Nanobody substitutions against a Clostridium DUF6916 protein

The target is a DUF6916 domain-containing protein from Clostridium, possibly one domain of it: MLGAFTNKTFSVGDIFKVSDDEENFFEIVLVKVSEGKYKMSNAKRDPFTLIFKRKKDIFINQGTYKIEQEKVGIFHIFMTPMLPLDGDQEAYYYQACFS

The starting nanobody, numbered sequentially rather than by an antibody scheme, is: QVQLQESGGGLVQAGDSLRLSCTTSGSISRISTIGWFRQAPGEEREFGASIDGLDYTKYADSVKGRFTISRDNAKNTVYLQMNSLKAEDTAVYYCAALGRFKPSTEDNYDYWGQGTQVTVSS

A model of the two together, with the target as the first chain:
Amino acid sequence: MLGAFTNKTFSVGDIFKVSDDEENFFEIVLVKVSEGKYKMSNAKRDPFTLIFKRKKDIFINQGTYKIEQEKVGIFHIFMTPMLPLDGDQEAYYYQACFS
Amino acid sequence: QVQLQESGGGLVQAGDSLRLSCTTSGSISRISTIGWFRQAPGEEREFGASIDGLDYTKYADSVKGRFTISRDNAKNTVYLQMNSLKAEDTAVYYCAALGRFKPSTEDNYDYWGQGTQVTVSS
Repeated sequence: MLGAFTNKTFSVGDIFKVSDDEENFFEIVLVKVSEGKYKMSNAKRDPFTLIFKRKKDIFINQGTYKIEQEKVGIFHIFMTPMLPLDGDQEAYYYQACFS
Repeated sequence: QVQLQESGGGLVQAGDSLRLSCTTSGSISRISTIGWFRQAPGEEREFGASIDGLDYTKYADSVKGRFTISRDNAKNTVYLQMNSLKAEDTAVYYCAALGRFKPSTEDNYDYWGQGTQVTVSS
């Protein structure tokens, strides 16, 4: 499933439901899709990064999380907290890189 | 499965400084935000300060400018540096960890230490 995703699979504004093994969940919003400029010589697709935003109420460490997303269903992705886009101190930002 | 252990409390004089420590152990990958709360005799427990996994901090107005929260991830320890202590800072100080995937409100701090007494004499 993850190998089939491209920079066109998702659109800015798409909602992702993040859940844990205790059935707690929260939603994040896709705010940016960035394309990588360089492809590793053995890469099977062009690299891209999804950047998500959440109001500053729930923070999560980097890790692999279960995602439910309307367009594609259930999958797991590795996400990393990142510094805010454009210095937006009012939100948490997370990234997921696909290579 | 998360344990929190406070240390560094004691008796000091007004104007003194004191540093509290909160060491975490157990399933620490499930927590990121650590807060310090305090409870004076006969009072409700109140928020003091917190630090999240990106080191963003929050402070109650009553301690802003005098207290500094910080973290040493290599030691799994969060510190509360308390400067210019006043008699009204006398309380039992608790560290607490926010539950995973929960908003940062006091009700959602699921893991609490036993507390350490800070007494500030005038």

All structures and outcomes here are computed predictions, and no binding was measured.

Trial 1. Q: The first parent is the starting nanobody, which has no reliable placement on the target and so no known contacts. Is its CDR2 variant L54->Y worth synthesizing for tighter binding?
A: No, it is predicted to bind worse. The aromatic ring and hydroxyl leave the placement uncertain, so no contact explains the loss.

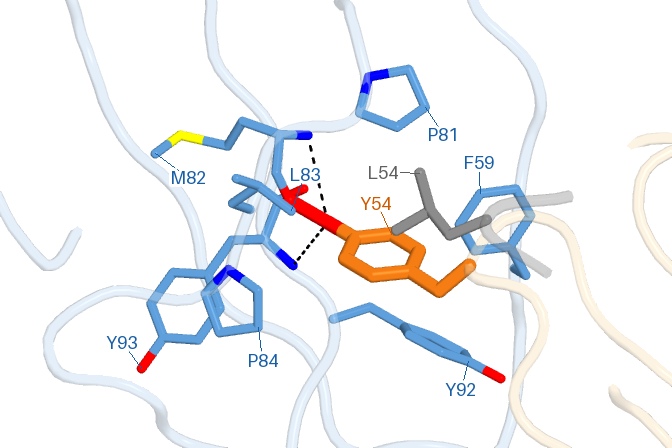
Binder L54->Y near target F59, P81, M82 and Y92, with the old side chain gray, the new one orange and target residues blue. These views use one predicted model apiece and draw its polar contacts as dashes; the description keeps to bonds found in a majority of the models.

Trial 2. Q: Would the binder bind better or worse after S32->I in CDR1 and K102->G in CDR3, neither of which has an established partner?
A: Worse, by prediction. One substitution adds nonpolar bulk and the other removes a charged side chain, but without a dependable complex neither can be blamed.

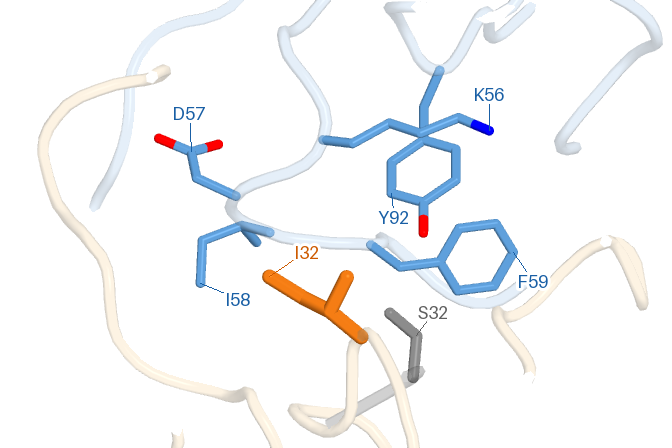
Binder S32->I near target D57, I58, F59 and Y92, with the old binder laid onto the new pose.

Trial 3. Q: Suppose G53->D replaces a CDR2 glycine whose contacts are unknown. What happens to binding?
A: It is expected to weaken. Aspartate brings a negative charge to the loop, but the binder still finds no settled position and the cause stays open.

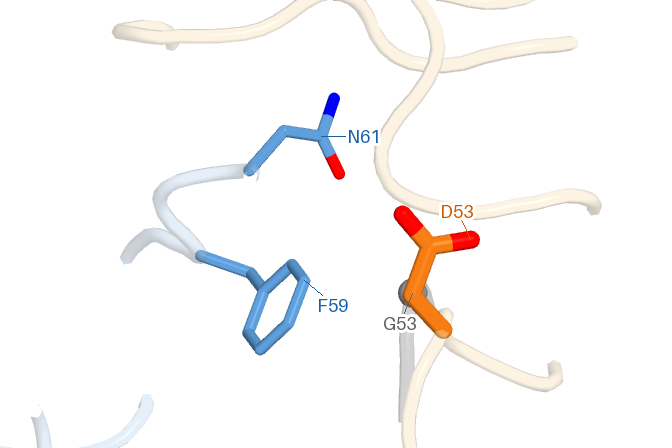
Binder G53->D beside target F59 and N61.

Trial 4. Q: Is a variant with D52->L in CDR2 and F101->K in CDR3, both without defined contacts, worth making?
A: No, the prediction is weaker binding. An acid turns nonpolar and an aromatic ring gives way to a positive charge, with no trustworthy interface to show which matters.

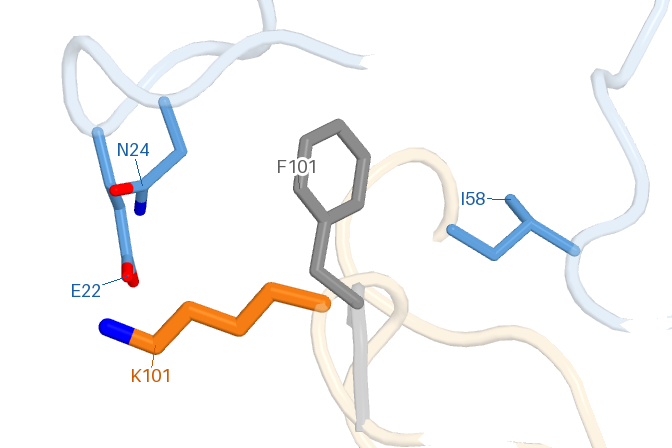
Binder F101->K near target E22, N24 and I58, with the old binder laid onto the new pose.

Trial 5. Q: Does the binder do better or worse with R30->K in CDR1 and P103->D in CDR3, where no partners are yet known?
A: Neither; predicted binding is similar. Swapping one base for another and adding an acid leaves the complex unresolved, so the parent stays.

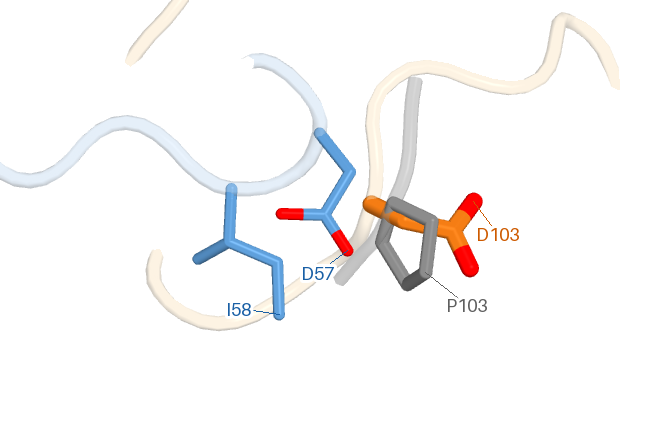
Binder P103->D beside target D57 and I58.

Trial 6. Q: Suppose K102->L is introduced, at a CDR3 lysine with no assigned contact. How does binding respond?
A: It probably weakens, according to the prediction. Trading charge for a hydrophobic side chain produces no reliable docking and no structural explanation.

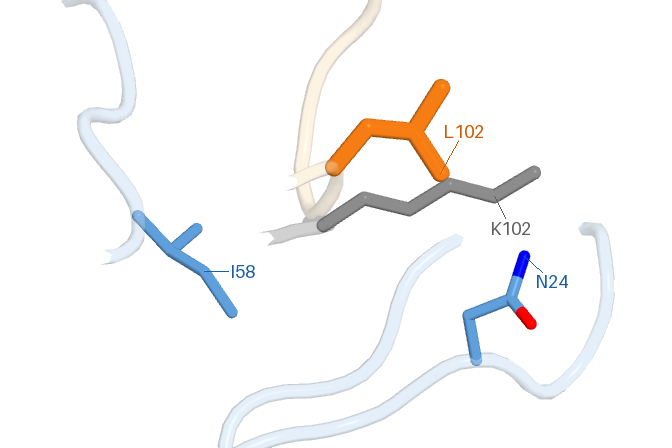
Binder K102->L near target N24 and I58.

Trial 7. Q: R100 in CDR3 has no established contacts either. Is the R100->Q variant worth synthesizing?
A: Yes, it is predicted to bind far better, and it becomes the parent. The binder now takes a well-defined position. Q100 rests against target I60 and N61 and hydrogen bonds to both the backbone and side chain of N61. The shorter, neutral amide can donate and accept hydrogen bonds, which probably suits this site better than a long, charged arginine.

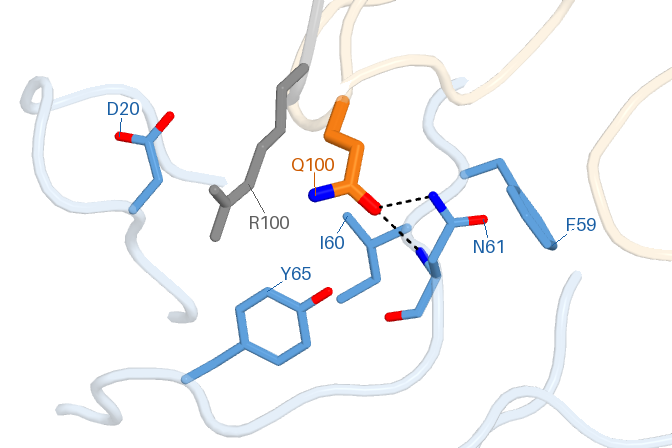
Binder R100->Q among target D20, F59, I60, N61 and Y65.

Trial 8. Q: In the parent, binder G53 only grazes target F59 and N61, while P103 lies against target I58. Is binding better or worse after G53->P and P103->R?
A: Neither, it is expected to be similar, and the parent stays. P53 meets target F59, and R103 keeps the I58 contact while forming a salt bridge with target D57. The arginine also approaches target R54 and K55, whose positive charges may offset that attraction. Elsewhere, binder L54 shifts from target P81 to Y92, binder Y56 reaches target Q89, and binder F101 reaches target F25.

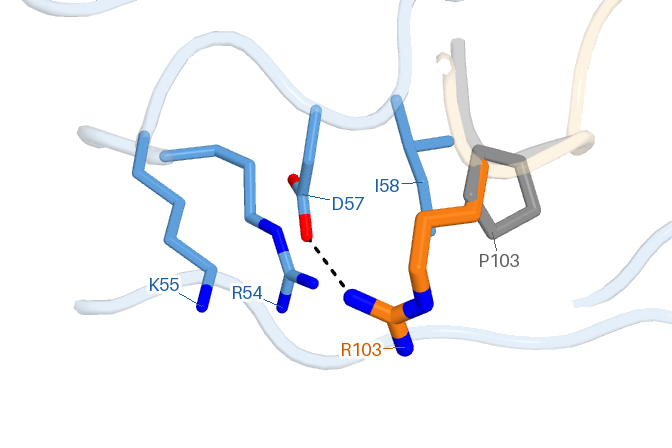
Binder P103->R beside target R54, K55, D57 and I58.

Trial 9. Q: Binder I31 in CDR1 hydrogen bonds through its backbone to target N61, and binder Y56 in CDR2 touches target K56 and Y92. Binder F101 nestles among target V18, S19, D20, N24, F26, I60 and Y65. What happens with I31->T, Y56->R and F101->L?
A: Predicted binding weakens greatly, and the defined placement disappears. Leucine may fill the phenylalanine pocket poorly, and arginine may be repelled by target K56, but the three effects cannot be separated.

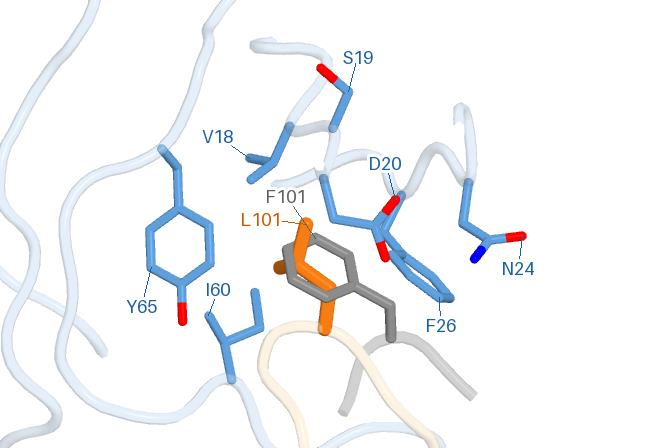
Binder F101->L among target V18, S19, D20, N24, F26, I60 and Y65.

Trial 10. Q: Binder G53 skims target F59 and N61, and binder L54 sits against target F59 and P81. Is G53->P with L54->M worth making?
A: No, it is predicted to bind far worse, with no dependable docking left. A rigid proline beside a flexible methionine may unsettle how CDR2 meets this hydrophobic surface.

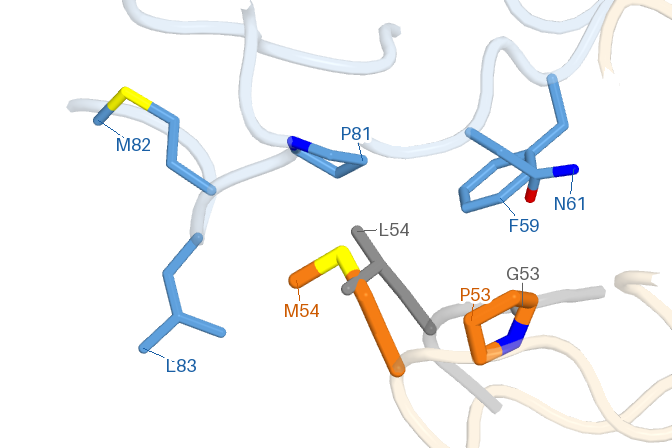
Binder G53->P and L54->M near target F59, N61, P81, M82 and L83.

Trial 11. Q: Would the binder bind better or worse after G53->P alone, given the glycine's faint contact with target F59 and N61?
A: Worse, the prediction suggests. P53 leans on target F59, and binder F101 gains a backbone hydrogen bond to that residue. However, F101 loses target S19, and Q100 loses target I60 and its bond to the N61 side chain. In this parent, proline seems to gain local contact at CDR3's expense. By comparison, P103->R appears to compensate in trial 8, and L54->M to deepen the loss in trial 10.

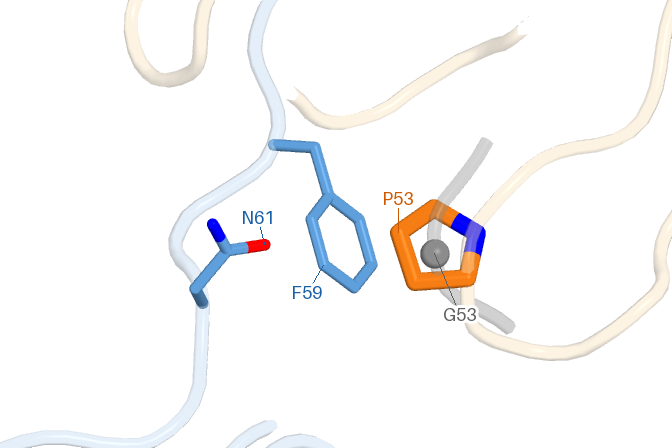
Binder G53->P beside target F59 and N61.

Trial 12. Q: Binder S32 touches target F59, binder D52 touches and hydrogen bonds to target Y92, and F101 occupies its pocket. Suppose S32->T, D52->E and F101->Y are introduced. What follows?
A: Binding is expected to fall sharply, and the placement becomes uncertain. Each substitution adds only a little bulk. The pocket may lack room for a tyrosine hydroxyl, though this trial isolates none of the three.

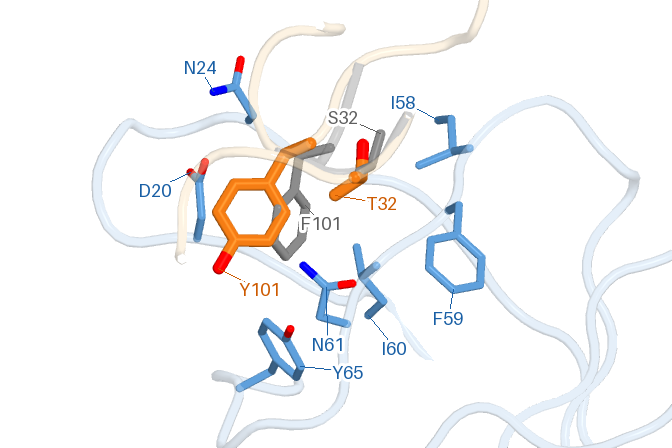
Binder F101->Y and S32->T near target D20, N24, F59, I60 and Y65, with the variant laid onto the parent's pose.

Trial 13. Q: Binder S29 in CDR1 makes a backbone hydrogen bond to target N61, G53 brushes target F59 and N61, and P103 contacts target I58. Is S29->L with G53->P and P103->R worth synthesizing?
A: Probably not; predicted binding looks unchanged. L29 keeps the hydrogen bond, which needs no particular side chain. P53 meets target F59, R103 pairs with target D57 close to the basic R54 and K55, and the surrounding shifts repeat trial 8. The leucine evidently adds little.

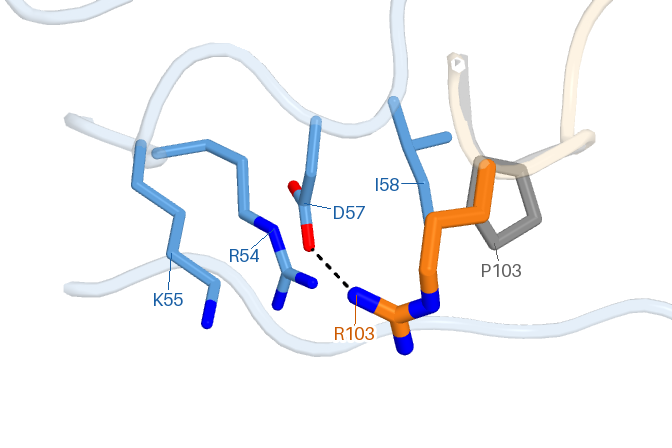
Binder P103->R near target R54, K55, D57 and I58.

Trial 14. Q: Binder T57 in CDR2 has no persistent partner, P103 touches target I58, and S104 in CDR3 hydrogen bonds to the backbone of target D57. Is binding better or worse after T57->A, P103->R and S104->R?
A: Neither, it is modelled as similar, so the parent stays. Binder A57 remains uninvolved, while R103 touches target I58 and forms its salt bridge with D57. R104 keeps the backbone pairing, lies along target D57 and Y92, and hydrogen bonds to Y92 and the target K56 backbone. Adding positive charge near target R54 and K55 may cancel these gains.

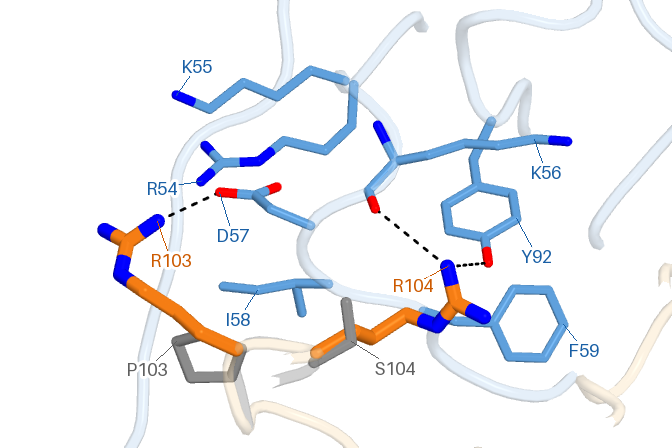
Binder S104->R and P103->R near target R54, K55, K56, D57 and Y92.

Trial 15. Q: Binder D52 hydrogen bonds to and touches target Y92, while S104 bonds to the target D57 backbone through both its backbone and hydroxyl. Suppose D52->E and S104->I are introduced. What happens?
A: Binding is predicted to improve, making this the parent. E52 preserves both contacts with Y92. I104 gives up the hydroxyl bond but retains the backbone pairing and fits against target D57 and Y92. Binder L54 moves from target F59 to M82, and F101 adds target F25. Uncharged packing at 104 is a plausible contributor, although the credit belongs to the pair.

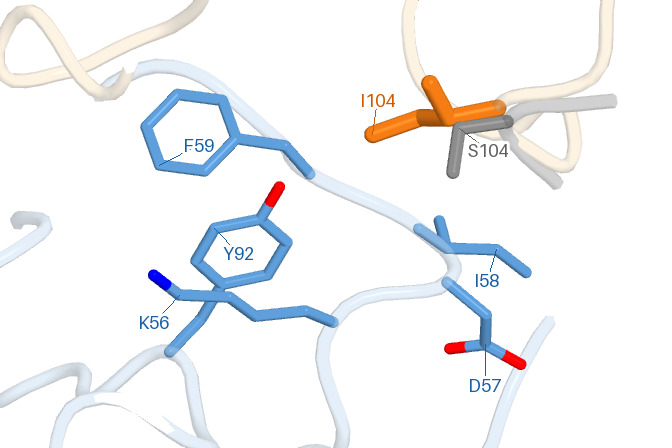
Binder S104->I among target K56, D57, I58, F59 and Y92.

Trial 16. Q: Binder F101 now contacts target V18, S19, D20, N24, F25, F26, I60 and Y65. Is F101->R worth making?
A: No, it is expected to bind far worse, and the complex loses its definition. This lone substitution shows how much position 101 matters. Despite the acidic target D20, the largely hydrophobic and aromatic pocket probably favors a nonpolar ring over a charge. The losses with leucine and tyrosine, though accompanied by other substitutions, agree.

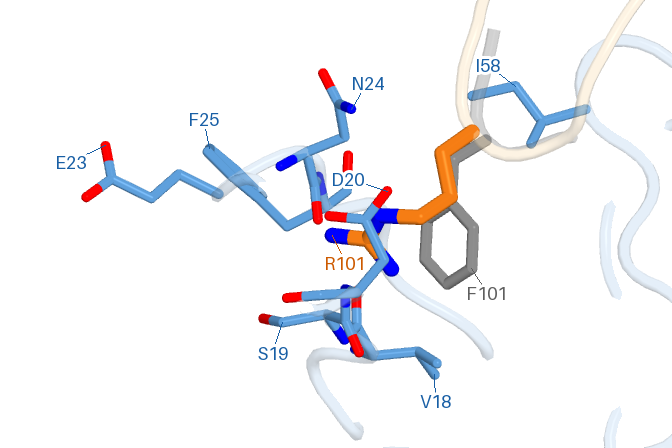
Binder F101->R near target V18, S19, D20, N24 and F25, with the variant laid onto the parent's pose.

Trial 17. Q: Binder G53 grazes target F59, L54 lies against target P81 and M82, and P103 only skims target D57 and I58. Is binding better or worse after G53->P, L54->Y and P103->L?
A: Better, by prediction, and the variant becomes the parent. P53 nestles against target F59 and Y92, while Y54 touches Y92 and hydrogen bonds to the target M82 backbone. L103 makes fuller contact with D57 and I58, and F101 gains a backbone bond to F59. Binder E52 and Y56 both let go of Y92. Since G53->P and L54->Y each lose ground alone in earlier parents, their value probably depends on their neighbors.

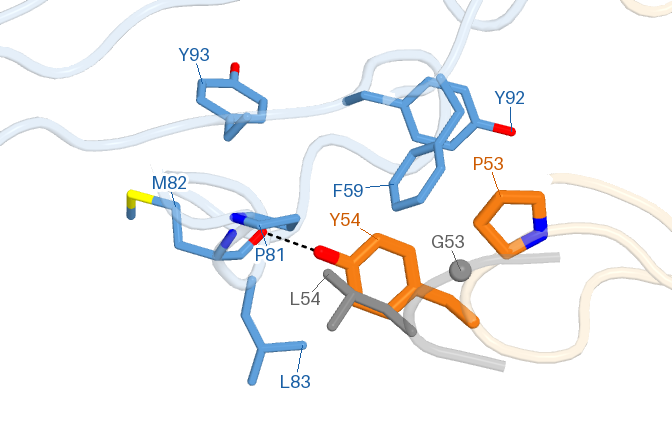
Binder G53->P and L54->Y among target F59, P81, M82 and Y92.

Trial 18. Q: Binder Y54 bonds to the target M82 backbone and touches Y92, binder D55 in CDR2 has no lasting contact, and L103 rests on target D57 and I58. Suppose Y54->M, D55->G and L103->R are introduced. What happens?
A: Predicted binding weakens, and the parent stays. M54 touches target F59 but cannot make the hydroxyl bond, and G55 contacts nothing steadily. R103 trades nonpolar contact for a salt bridge with D57, near the like charge of target R54. P53 loses target Y92, although E52 regains its bond there and I104 reaches I58. The lost tyrosine and leucine contacts may outweigh these gains, but no substitution is isolated.

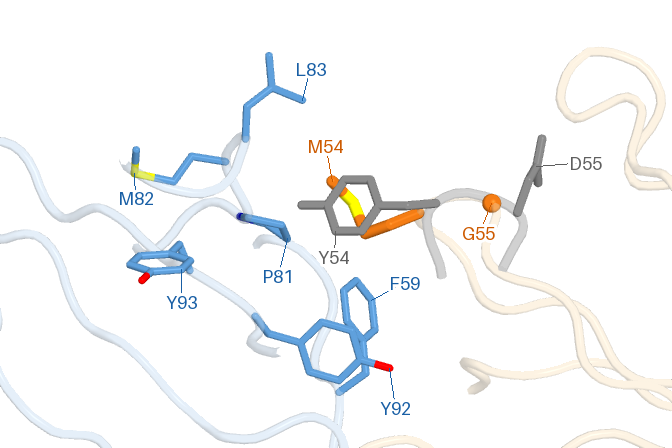
Binder Y54->M and D55->G near target F59, P81, M82 and Y92.

The best design overall comes from trial 17 and is predicted to bind far better than the start, with a confidently modelled interface. It carries D52->E, G53->P, L54->Y, R100->Q, P103->L and S104->I: QVQLQESGGGLVQAGDSLRLSCTTSGSISRISTIGWFRQAPGEEREFGASIEPYDYTKYADSVKGRFTISRDNAKNTVYLQMNSLKAEDTAVYYCAALGQFKLITEDNYDYWGQGTQVTVSS

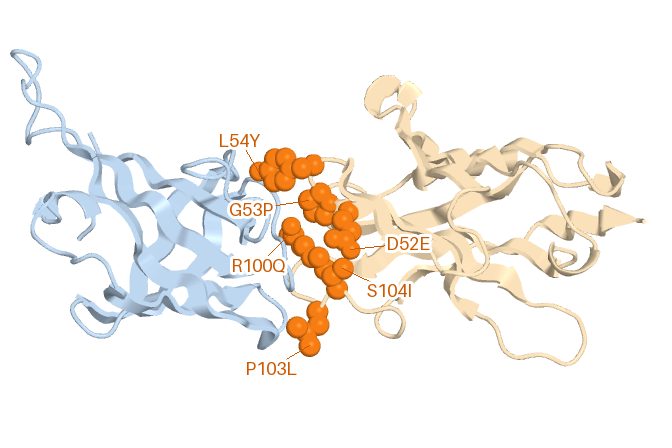
The final complex, with the target pale blue, the binder pale orange and side chains that differ from the start as orange spheres.

The predictions favor a binder whose CDR3 follows target residues D57 to N61. They favor a neutral amide at binder position 100 to hydrogen bond with target N61, and phenylalanine at 101 to fill the pocket lined by target V18, F25, F26, I60 and Y65. Aliphatic side chains at 103 and 104 suit target D57 and I58, while the backbones of 101 and 104 pair with target F59 and D57.

In CDR2, the favored combination is proline at 53 against target F59 and Y92, with tyrosine at 54 reaching the target M82 backbone. CDR1 contributes backbone bonds from 29 and 31 to target N61, and a small serine at 32 against F59.

The predictions argue against arginine at 100, replacing F101, and introducing proline at 53 without supporting substitutions. Arginine at 103 forms a salt bridge but appears in no improved variant, perhaps because the target's acidic D57 has basic neighbors.